# Mutating a nanobody against a VOC domain protein

## The starting design

The starting design is a 120-residue nanobody (VHH) that sits against helices and neighbouring loops of a VOC domain-containing protein from Chloroflexota. Every structure and binding outcome here is predicted, and none is measured.

Target sequence, possibly one domain of the protein: MVTNFAGIIIWTNNFPTLTSFYKKILYKIPYSEKTNFISFKKDSFRLGIGTHSKVHDSNQDPYRIMINLKVSNIYEEAQRFKEMGIIFIRTVEKEHWGGLICTFNDPDNNIIQLLQFPEI

Starting nanobody: QVQLQESGGGLVQPGGSLRLSCAASGSTFRNYVMGWYRQAPGKQREQVATITRRGSTYYADSVKGRFTISRDNAKNTVYLQMNSLKPEDTAVYYCNAWQLSGINFLTDSWGQGTQVTVSS

Co-folded model of the target and the binder:
Amino acid sequence: MVTNFAGIIIWTNNFPTLTSFYKKILYKIPYSEKTNFISFKKDSFRLGIGTHSKVHDSNQDPYRIMINLKVSNIYEEAQRFKEMGIIFIRTVEKEHWGGLICTFNDPDNNIIQLLQFPEI
Amino acid sequence: QVQLQESGGGLVQPGGSLRLSCAASGSTFRNYVMGWYRQAPGKQREQVATITRRGSTYYADSVKGRFTISRDNAKNTVYLQMNSLKPEDTAVYYCNAWQLSGINFLTDSWGQGTQVTVSS
């Protein structure tokens, strides 16, 4: 029986760049850090980044999987990211279900979305 | 290429204060996201504080309210004011200069570090 979502791994051929990027945007201590693999942990969920010999390029179909990051104040986080040099694909917009989103790329062209759920 | 030189480390009693300085070479200092990291013996290097190009600041939870990062673009210098120091703050402190240029180009430059020791 599946008991939980344990996490996601991003495999890359550009480990130094991708890990530097995620360390900066997440502003968190990695849960573990090894030569070819790092992870960040929140509650029971892990985001892993690792080197994989079968990964040869950046993401060529970036809308296949999007990484959603929950934030408490999307306007403040979007401003921080803009000041870090991130160029948004979608600036902060309200979705019909009441939440706020914005999207951008990581250095491997994966899509990252910030999500602020409505207050209620 | 940016070169970073830290200074101001030393031995201090618990509850004491230190001010770290990081001098950067080059006229592009104002374009960098500047930061302080630390590494205690046997531990991973961790983020302590970040200051963006426009002066917004971000802190690790462990140092909020005790540490203050600032920058002086005229002097190409970033500072870390550390107050209410604890033995847990004992580490080598590293200055970092970070810049995202375009989608796939990231600059991530480091100083040599300065030792901070908080004796109990």

From CDR3, Trp98, Leu100 and Leu106 gather around target Phe21, while Asp108 hydrogen-bonds to target Ser20. Binder Tyr37 and Asn96 both hydrogen-bond to target Lys24. CDR2 reaches target Glu83 through Thr52 and Ser56 and lays Tyr58 against target Tyr27. Framework residues Glu46 and Gln47 rest on target Ile29 and Tyr27, respectively.

Each variant is built from and compared with the reference, the best design so far. All mutations are in the binder.

## Variant 1: Leu106→Ile

Leu106 in CDR3 lies against target Thr17, Ser20 and Phe21. The predicted effect of Leu106→Ile on binding is unfavorable, and the starting design remains the reference.

The variant cannot be placed reliably on the target. Isoleucine branches closer to the backbone than leucine, which may suit this helix surface less well.

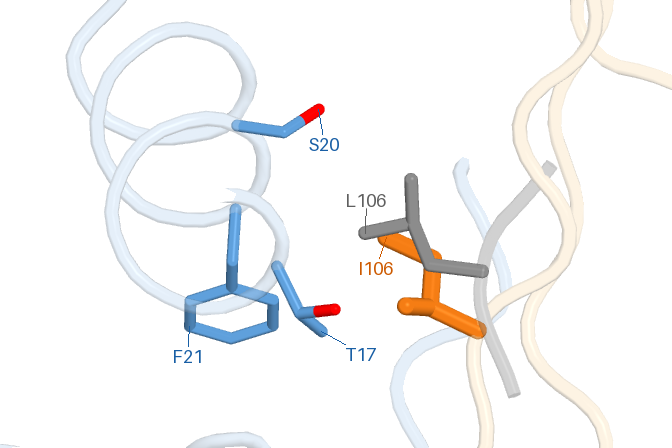
Leu106→Ile, with the old side chain in gray, the new one in orange, and target Thr17, Ser20 and Phe21 in blue. In every panel, a dashed line is a polar contact in that particular model; a bond that most other predictions lack is treated as absent in the text.

## Variant 2: Gln99→Arg

Gln99 in CDR3 has no stable contact with the target. Gln99→Arg appears inconsequential for predicted binding and is not kept.

Arginine finds no lasting partner either, so its extra length and charge presumably go unused.

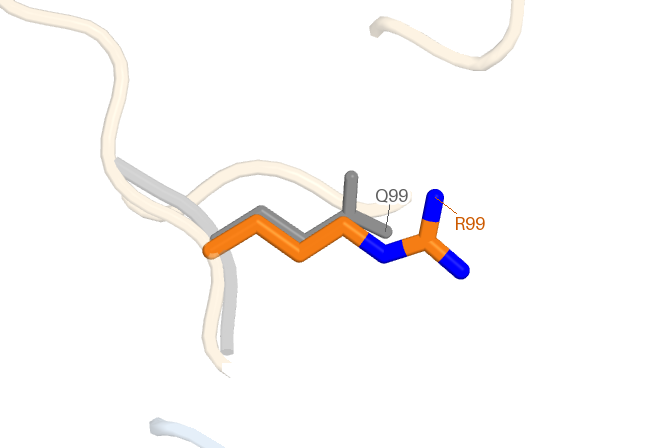
Gln99→Arg, with no target residue near enough to draw.

## Variant 3: Arg53→Gly and Tyr58→Trp

In CDR2, Arg53 hydrogen-bonds to the backbone of target Lys82 and Glu83. Tyr58 rests on target Tyr27 and Arg80 and makes a backbone hydrogen bond to that tyrosine. The prediction marks this pair as probably a worse binder, and the reference stays.

No dependable pose emerges. Glycine may loosen the loop, or tryptophan may be too bulky, but the two effects cannot be separated.

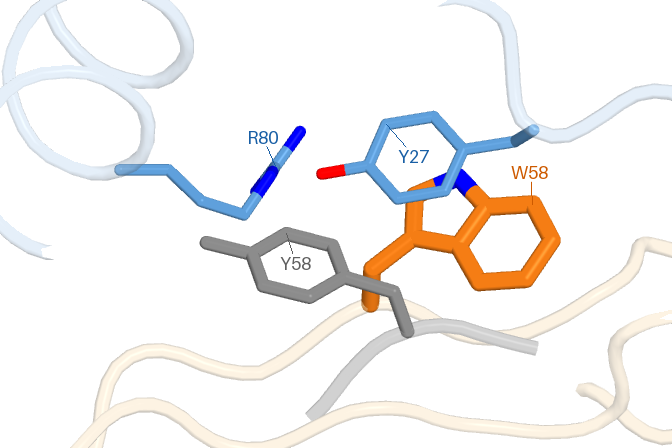
Tyr58→Trp beside target Tyr27 and Arg80.

## Variant 4: Ile103→Arg

Ile103 in CDR3 only grazes target Pro107. With Ile103→Arg, predicted binding improves, and this variant becomes the reference.

Arginine lightly touches target Asn105, Asp106, Pro107 and Asn109, a largely polar patch that plausibly prefers a long, positive side chain to a hydrophobic one. Elsewhere, framework Gln44 settles against target Ile29 and hydrogen-bonds to target Glu33 and the Pro30 backbone. Binder Arg53 loses its bonds to the target backbone, and Trp98 its bond to target Ser20, so the benefit may partly reflect a shift in how the nanobody sits.

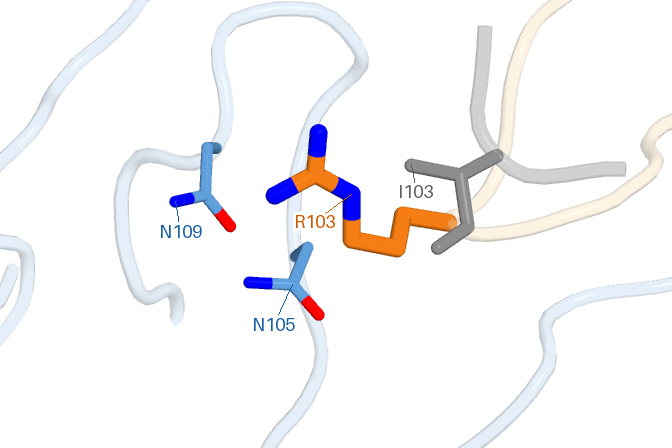
Ile103→Arg beside target Asn105 and Asn109.

## Variant 5: Trp98→Phe

Trp98 in CDR3 presses against target Lys24 and Met84. In the case of Trp98→Phe, modelled binding suffers severely, and tryptophan stays.

The variant has no trustworthy placement. Phenylalanine is still aromatic, but its smaller ring probably cannot cover the lysine and methionine side chains as the indole does.

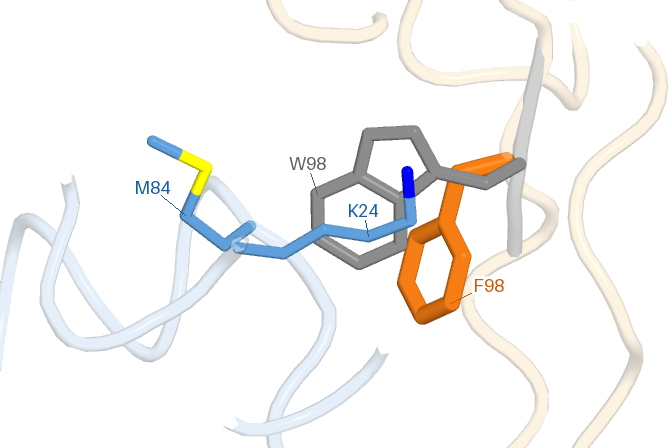
Trp98→Phe, laid onto the earlier design's pose, with target Lys24 and Met84.

## Variant 6: Tyr59→Ile

Tyr59 in CDR2 makes only glancing contact with target Tyr27. Under Tyr59→Ile, the interface is expected to become weaker, so the mutation is dropped.

Isoleucine holds no steady contact. Binder Tyr37 also loses its hydrogen bond to target Lys24, and Ser56 its packing against target Glu83. The tyrosine may help position neighbouring parts of the binder.

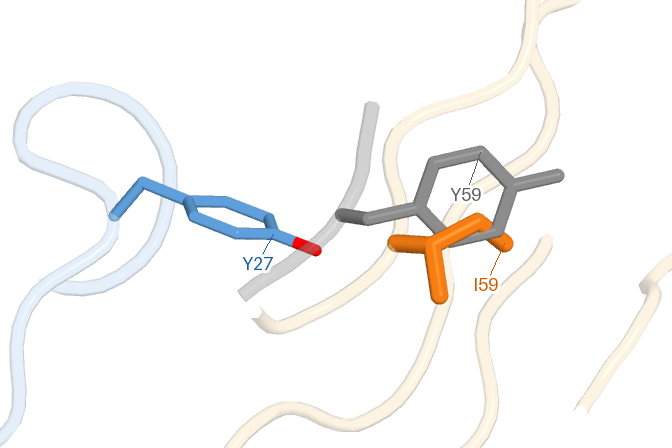
Tyr59→Ile beside target Tyr27.

## Variant 7: Leu106→Asp

In the current reference, Leu106 sits against target Ser20, Phe21 and Lys24. The computed effect of Leu106→Asp on binding is strongly unfavorable, and leucine is retained.

No reliable pose is found. Although a lysine is nearby, placing a short, charged side chain against the phenylalanine probably sacrifices hydrophobic contact and strips water from the carboxylate.

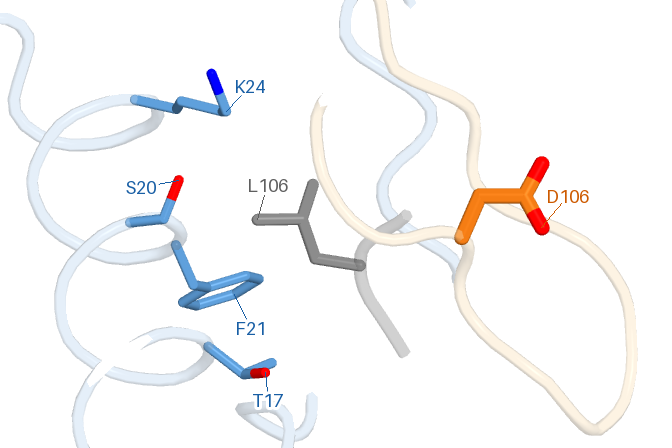
Leu106→Asp, laid onto the earlier design's pose, with target Thr17, Ser20, Phe21 and Lys24.

## Variant 8: Asn96→Asp and Asn104→Ala

In CDR3, Asn96 hydrogen-bonds to target Lys24. Asn104 lies against target Ile86 and Ile87 and hydrogen-bonds to the target backbone at Ile87 and Asn105. The pair appears highly detrimental to predicted binding, and neither mutation is kept.

Asp96 forms a salt bridge with target Lys24, while Ala104 has no stable contact. Binder Gln44 also loses its hydrogen bonds. Losing the asparagine's hold on the target backbone is a plausible cause, though the aspartate may carry its own cost.

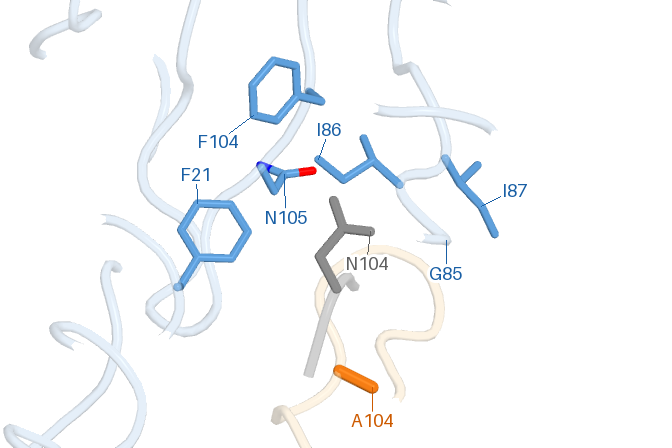
Asn104→Ala among target Phe21, Gly85, Ile86, Ile87, Phe104 and Asn105.

## Variant 9: Thr52→Tyr and Gly102→Ser

Thr52 in CDR2 touches and hydrogen-bonds to target Glu83, while Gly102 in CDR3 skims target Ile87. With these mutations, predicted binding weakens sharply, and the reference stands.

Tyr52 hydrogen-bonds to target Arg80 and contacts Arg80, Glu83 and Met84, while Ser102 remains peripheral. Binder Thr50 and Tyr58 lose their packing against target Met84, as does Ser56 against target Glu83. The large ring may displace its neighbours, but the serine's share is unknown.

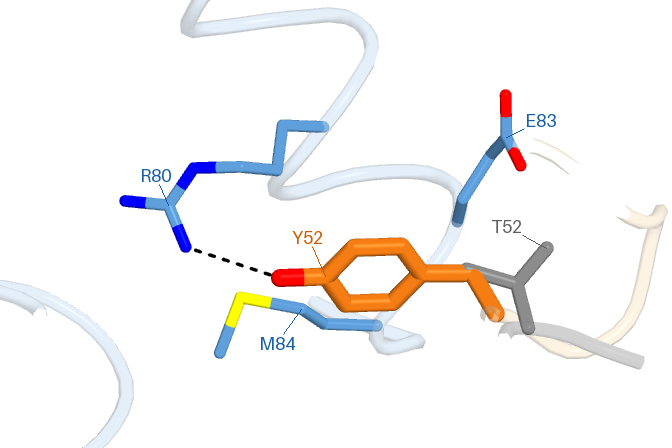
Thr52→Tyr beside target Arg80, Glu83 and Met84.

## Variant 10: Trp98→Gly and Gly102→Glu

Trp98 covers target Lys24 and Met84, and Gly102 just reaches target Ile87. This pair is computed to be a much worse binder and is set aside.

The nanobody has no convincing pose. Removing the indole probably leaves a gap, in keeping with the phenylalanine result, although the glutamate could contribute too.

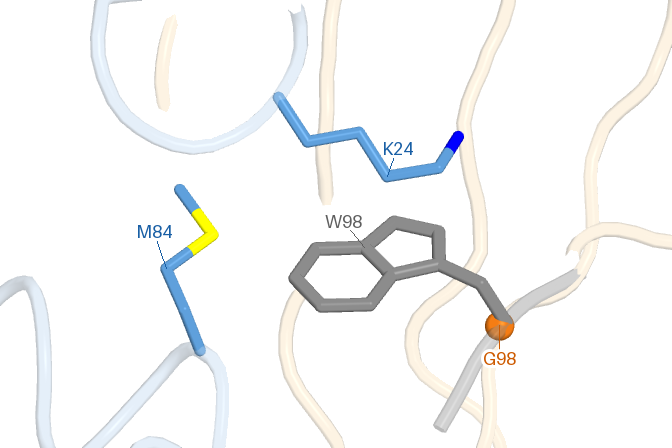
Trp98→Gly, laid onto the earlier design's pose, with target Lys24 and Met84.

## Variant 11: Tyr58→Ile and Asp108→Glu

Tyr58 in CDR2 contacts target Tyr27, Arg80 and Met84, with a backbone hydrogen bond to the first. Asp108 in CDR3 hydrogen-bonds to target Ser20 and forms a salt bridge with target Lys24. For this pair, modelled binding improves, and both mutations join Arg103 in the new reference.

Ile58 and Glu108 keep the same partners. Binder Thr50 shifts its packing from target Met84 to Tyr27, Arg103 settles against target Asn105, and Ser56 eases away from target Glu83. A smaller hydrophobic residue or a longer acidic one may fit more comfortably, but the contacts do not show which matters.

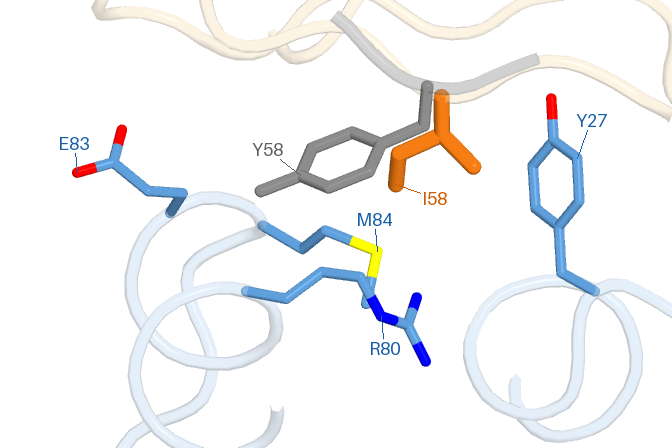
Tyr58→Ile beside target Tyr27, Arg80, Glu83 and Met84.

## Variant 12: Gly102→Lys and Arg103→Lys

Gly102 brushes target Ile87, while Arg103 now rests on target Asn105 and hydrogen-bonds to target Asn109. Under the two lysines, the interface is expected to be about as strong as before, so the reference is unchanged.

Lys102 still only brushes target Ile87, and Lys103 makes a backbone hydrogen bond to target Asn105. A long, positive side chain at 103 may matter more than arginine's particular contacts, unless the mutations offset each other.

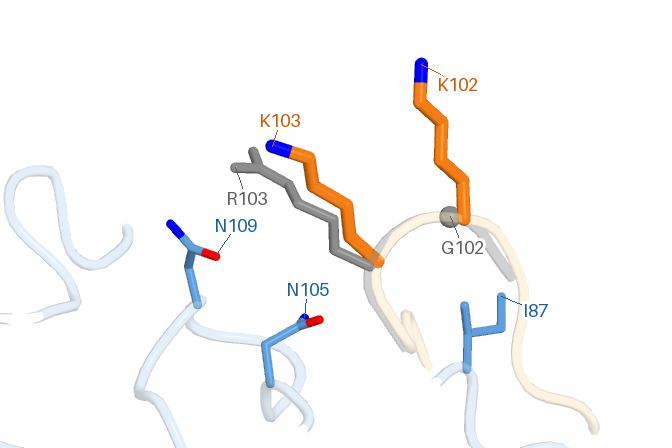
Gly102→Lys and Arg103→Lys beside target Ile87, Asn105 and Asn109.

## Variant 13: Leu100→Val

Leu100 in CDR3 spans target Phe21, Gly85 and Ile86. The predicted effect of Leu100→Val on binding is unfavorable, and leucine stays.

Valine keeps target Gly85 and Ile86 but no longer reaches Phe21. Binder Asn104 picks up contact with that ring and Arg53 regains its bonds to the target backbone, apparently without making up for the shorter side chain.

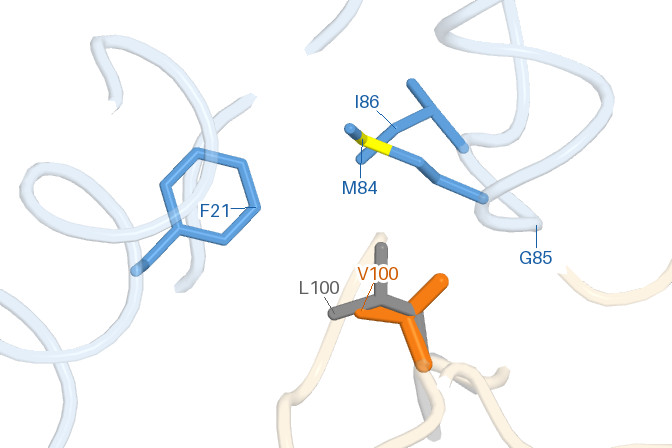
Leu100→Val beside target Phe21, Met84, Gly85 and Ile86.

## Variant 14: Ser56→Asn and Phe105→Leu

Ser56 in CDR2 has slight contact with target Glu83, and Phe105 in CDR3 grazes target Asn14, Thr17 and Pro107. The pair appears to make little difference to predicted binding and is not carried forward.

Asn56 lies against target Glu83 and hydrogen-bonds to it, while Leu105 grazes only target Pro107. The added bond may simply replace one with water, or the two changes may cancel.

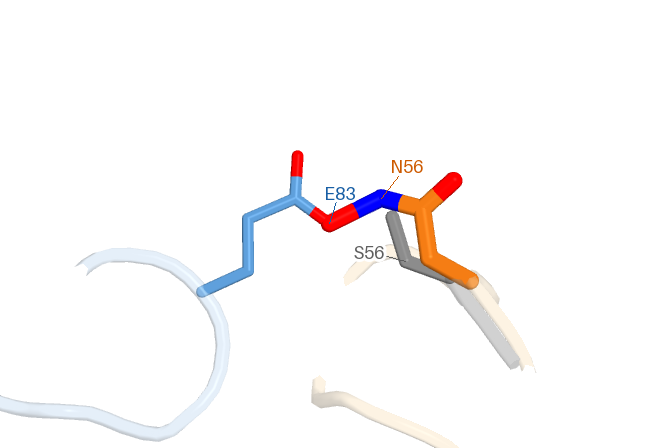
Ser56→Asn beside target Glu83.

## Variant 15: Leu100→Trp and Asn104→Met

Leu100 contacts target Phe21, Gly85 and Ile86. Asn104 rests on target Ile86 and Ile87 and bonds to the target backbone at Ile87 and Asn105. The prediction marks this variant as probably a worse binder, and the reference holds.

Trp100 retains only target Phe21, and Met104 merely skims target Pro107. Framework Tyr37 and Gln44 lose contacts as well. Methionine cannot reproduce the amide's hydrogen bonds and tryptophan may be too large, so either could be responsible.

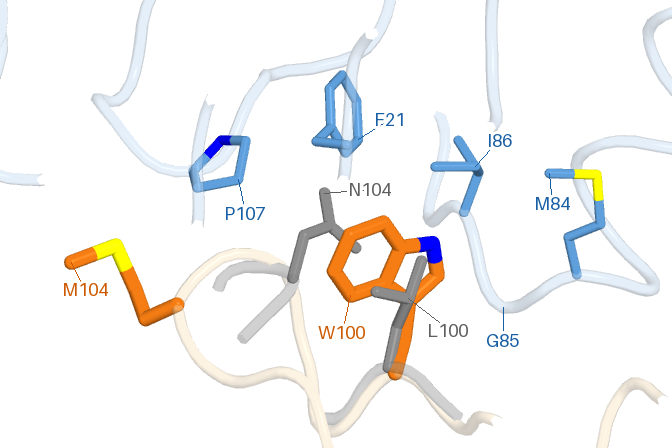
Leu100→Trp and Asn104→Met, with the old binder laid onto the new pose, beside target Phe21, Met84, Gly85, Ile86 and Pro107.

## Variant 16: Arg103→Leu

Arg103 lies along target Asn105 and hydrogen-bonds to target Asn109. With Arg103→Leu, computed binding weakens greatly, and arginine is retained.

Leu103 makes a backbone hydrogen bond to target Asn105 but has no bond to Asn109, and binder Asn104 loses its packing against target Ile87. Together with the isoleucine and lysine results, this suggests that the patch prefers a polar, positive side chain.

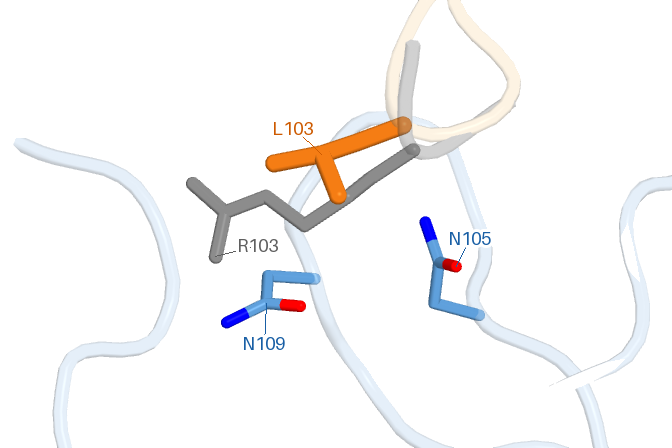
Arg103→Leu beside target Asn105 and Asn109.

## Variant 17: Leu106→Ile

This mutation now enters a reference carrying Ile58, Arg103 and Glu108, where Leu106 contacts target Ser20, Phe21 and Lys24. In this setting, predicted binding again suffers, and the mutation is dropped.

This time a pose is available. Isoleucine touches the same residues plus target Thr17, and binder Arg53 regains its bonds to the target backbone, while Arg103 loses its packing against target Asn105. These contacts do not clearly explain the loss, though side-chain shape may.

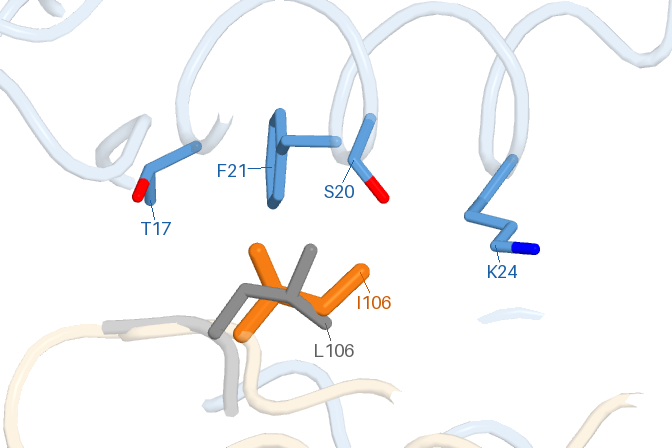
Leu106→Ile beside target Thr17, Ser20, Phe21 and Lys24.

## Variant 18: Leu106→Met

Leu106 rests on the target helix at Ser20, Phe21 and Lys24. Under Leu106→Met, the interface is expected to become weaker, and the reference stays.

Methionine keeps those partners and adds target Thr17. Nearby, binder Asn104 shifts toward target Pro107, losing its packing against target Ile86 and Ile87 and its bond to the Ile87 backbone. A departure from leucine's shape may disturb the seating of the surrounding loop.

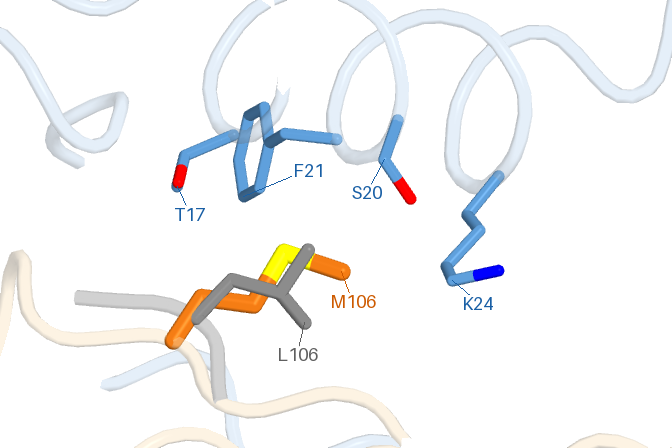
Leu106→Met beside target Thr17, Ser20, Phe21 and Lys24.

## The resulting design

The best design is variant 11, carrying Tyr58→Ile, Ile103→Arg and Asp108→Glu. It is predicted to bind far better than the starting design, with moderate confidence in the modelled interface.

Final nanobody: QVQLQESGGGLVQPGGSLRLSCAASGSTFRNYVMGWYRQAPGKQREQVATITRRGSTIYADSVKGRFTISRDNAKNTVYLQMNSLKPEDTAVYYCNAWQLSGRNFLTESWGQGTQVTVSS

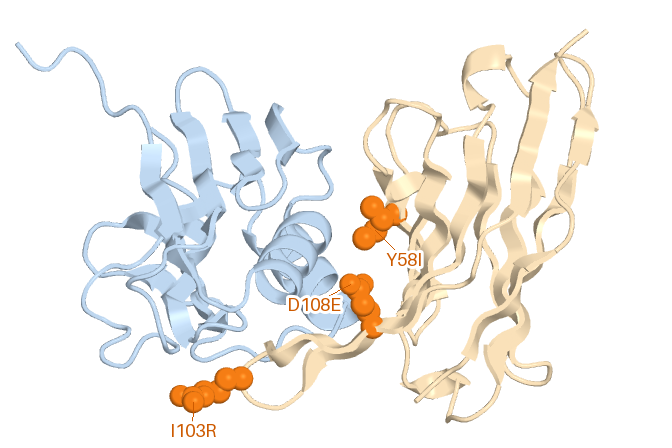
The whole final complex, with the target in pale blue, the binder in pale orange and the side chains that differ from the start as orange spheres.

## What this target wants from a binder

The predictions favor a closely fitted hydrophobic CDR3 core over target Phe21, Lys24, Met84 and Ile86, made of tryptophan at binder position 98 and leucines at 100 and 106. Even conservative replacements fare worse at these positions.

Around that core, they favor polar partners. Binder position 103 suits arginine, or possibly lysine, near target Asn105 and Asn109. Binder Asn104 holds the target backbone and seems worth keeping, although it is only changed alongside other mutations. Binder Tyr37, Asn96 and an acidic residue at 108 meet the charge of target Lys24. In CDR2, the favored design has a small Thr52 and a hydrophobic Ile58, whose benefit is seen only together with Glu108. Framework Gln44, Glu46 and Gln47 extend the interface around target Tyr27 and Ile29.

The predictions argue against shrinking binder residues 98 or 100, placing aspartate at 106, putting an aliphatic side chain at 103 or exchanging Tyr59 for isoleucine. Less certainly, they disfavor larger aromatics at 52, 58 and 100. Extra contacts alone are a poor guide, since several variants gain a hydrogen bond or salt bridge and are still predicted to bind worse.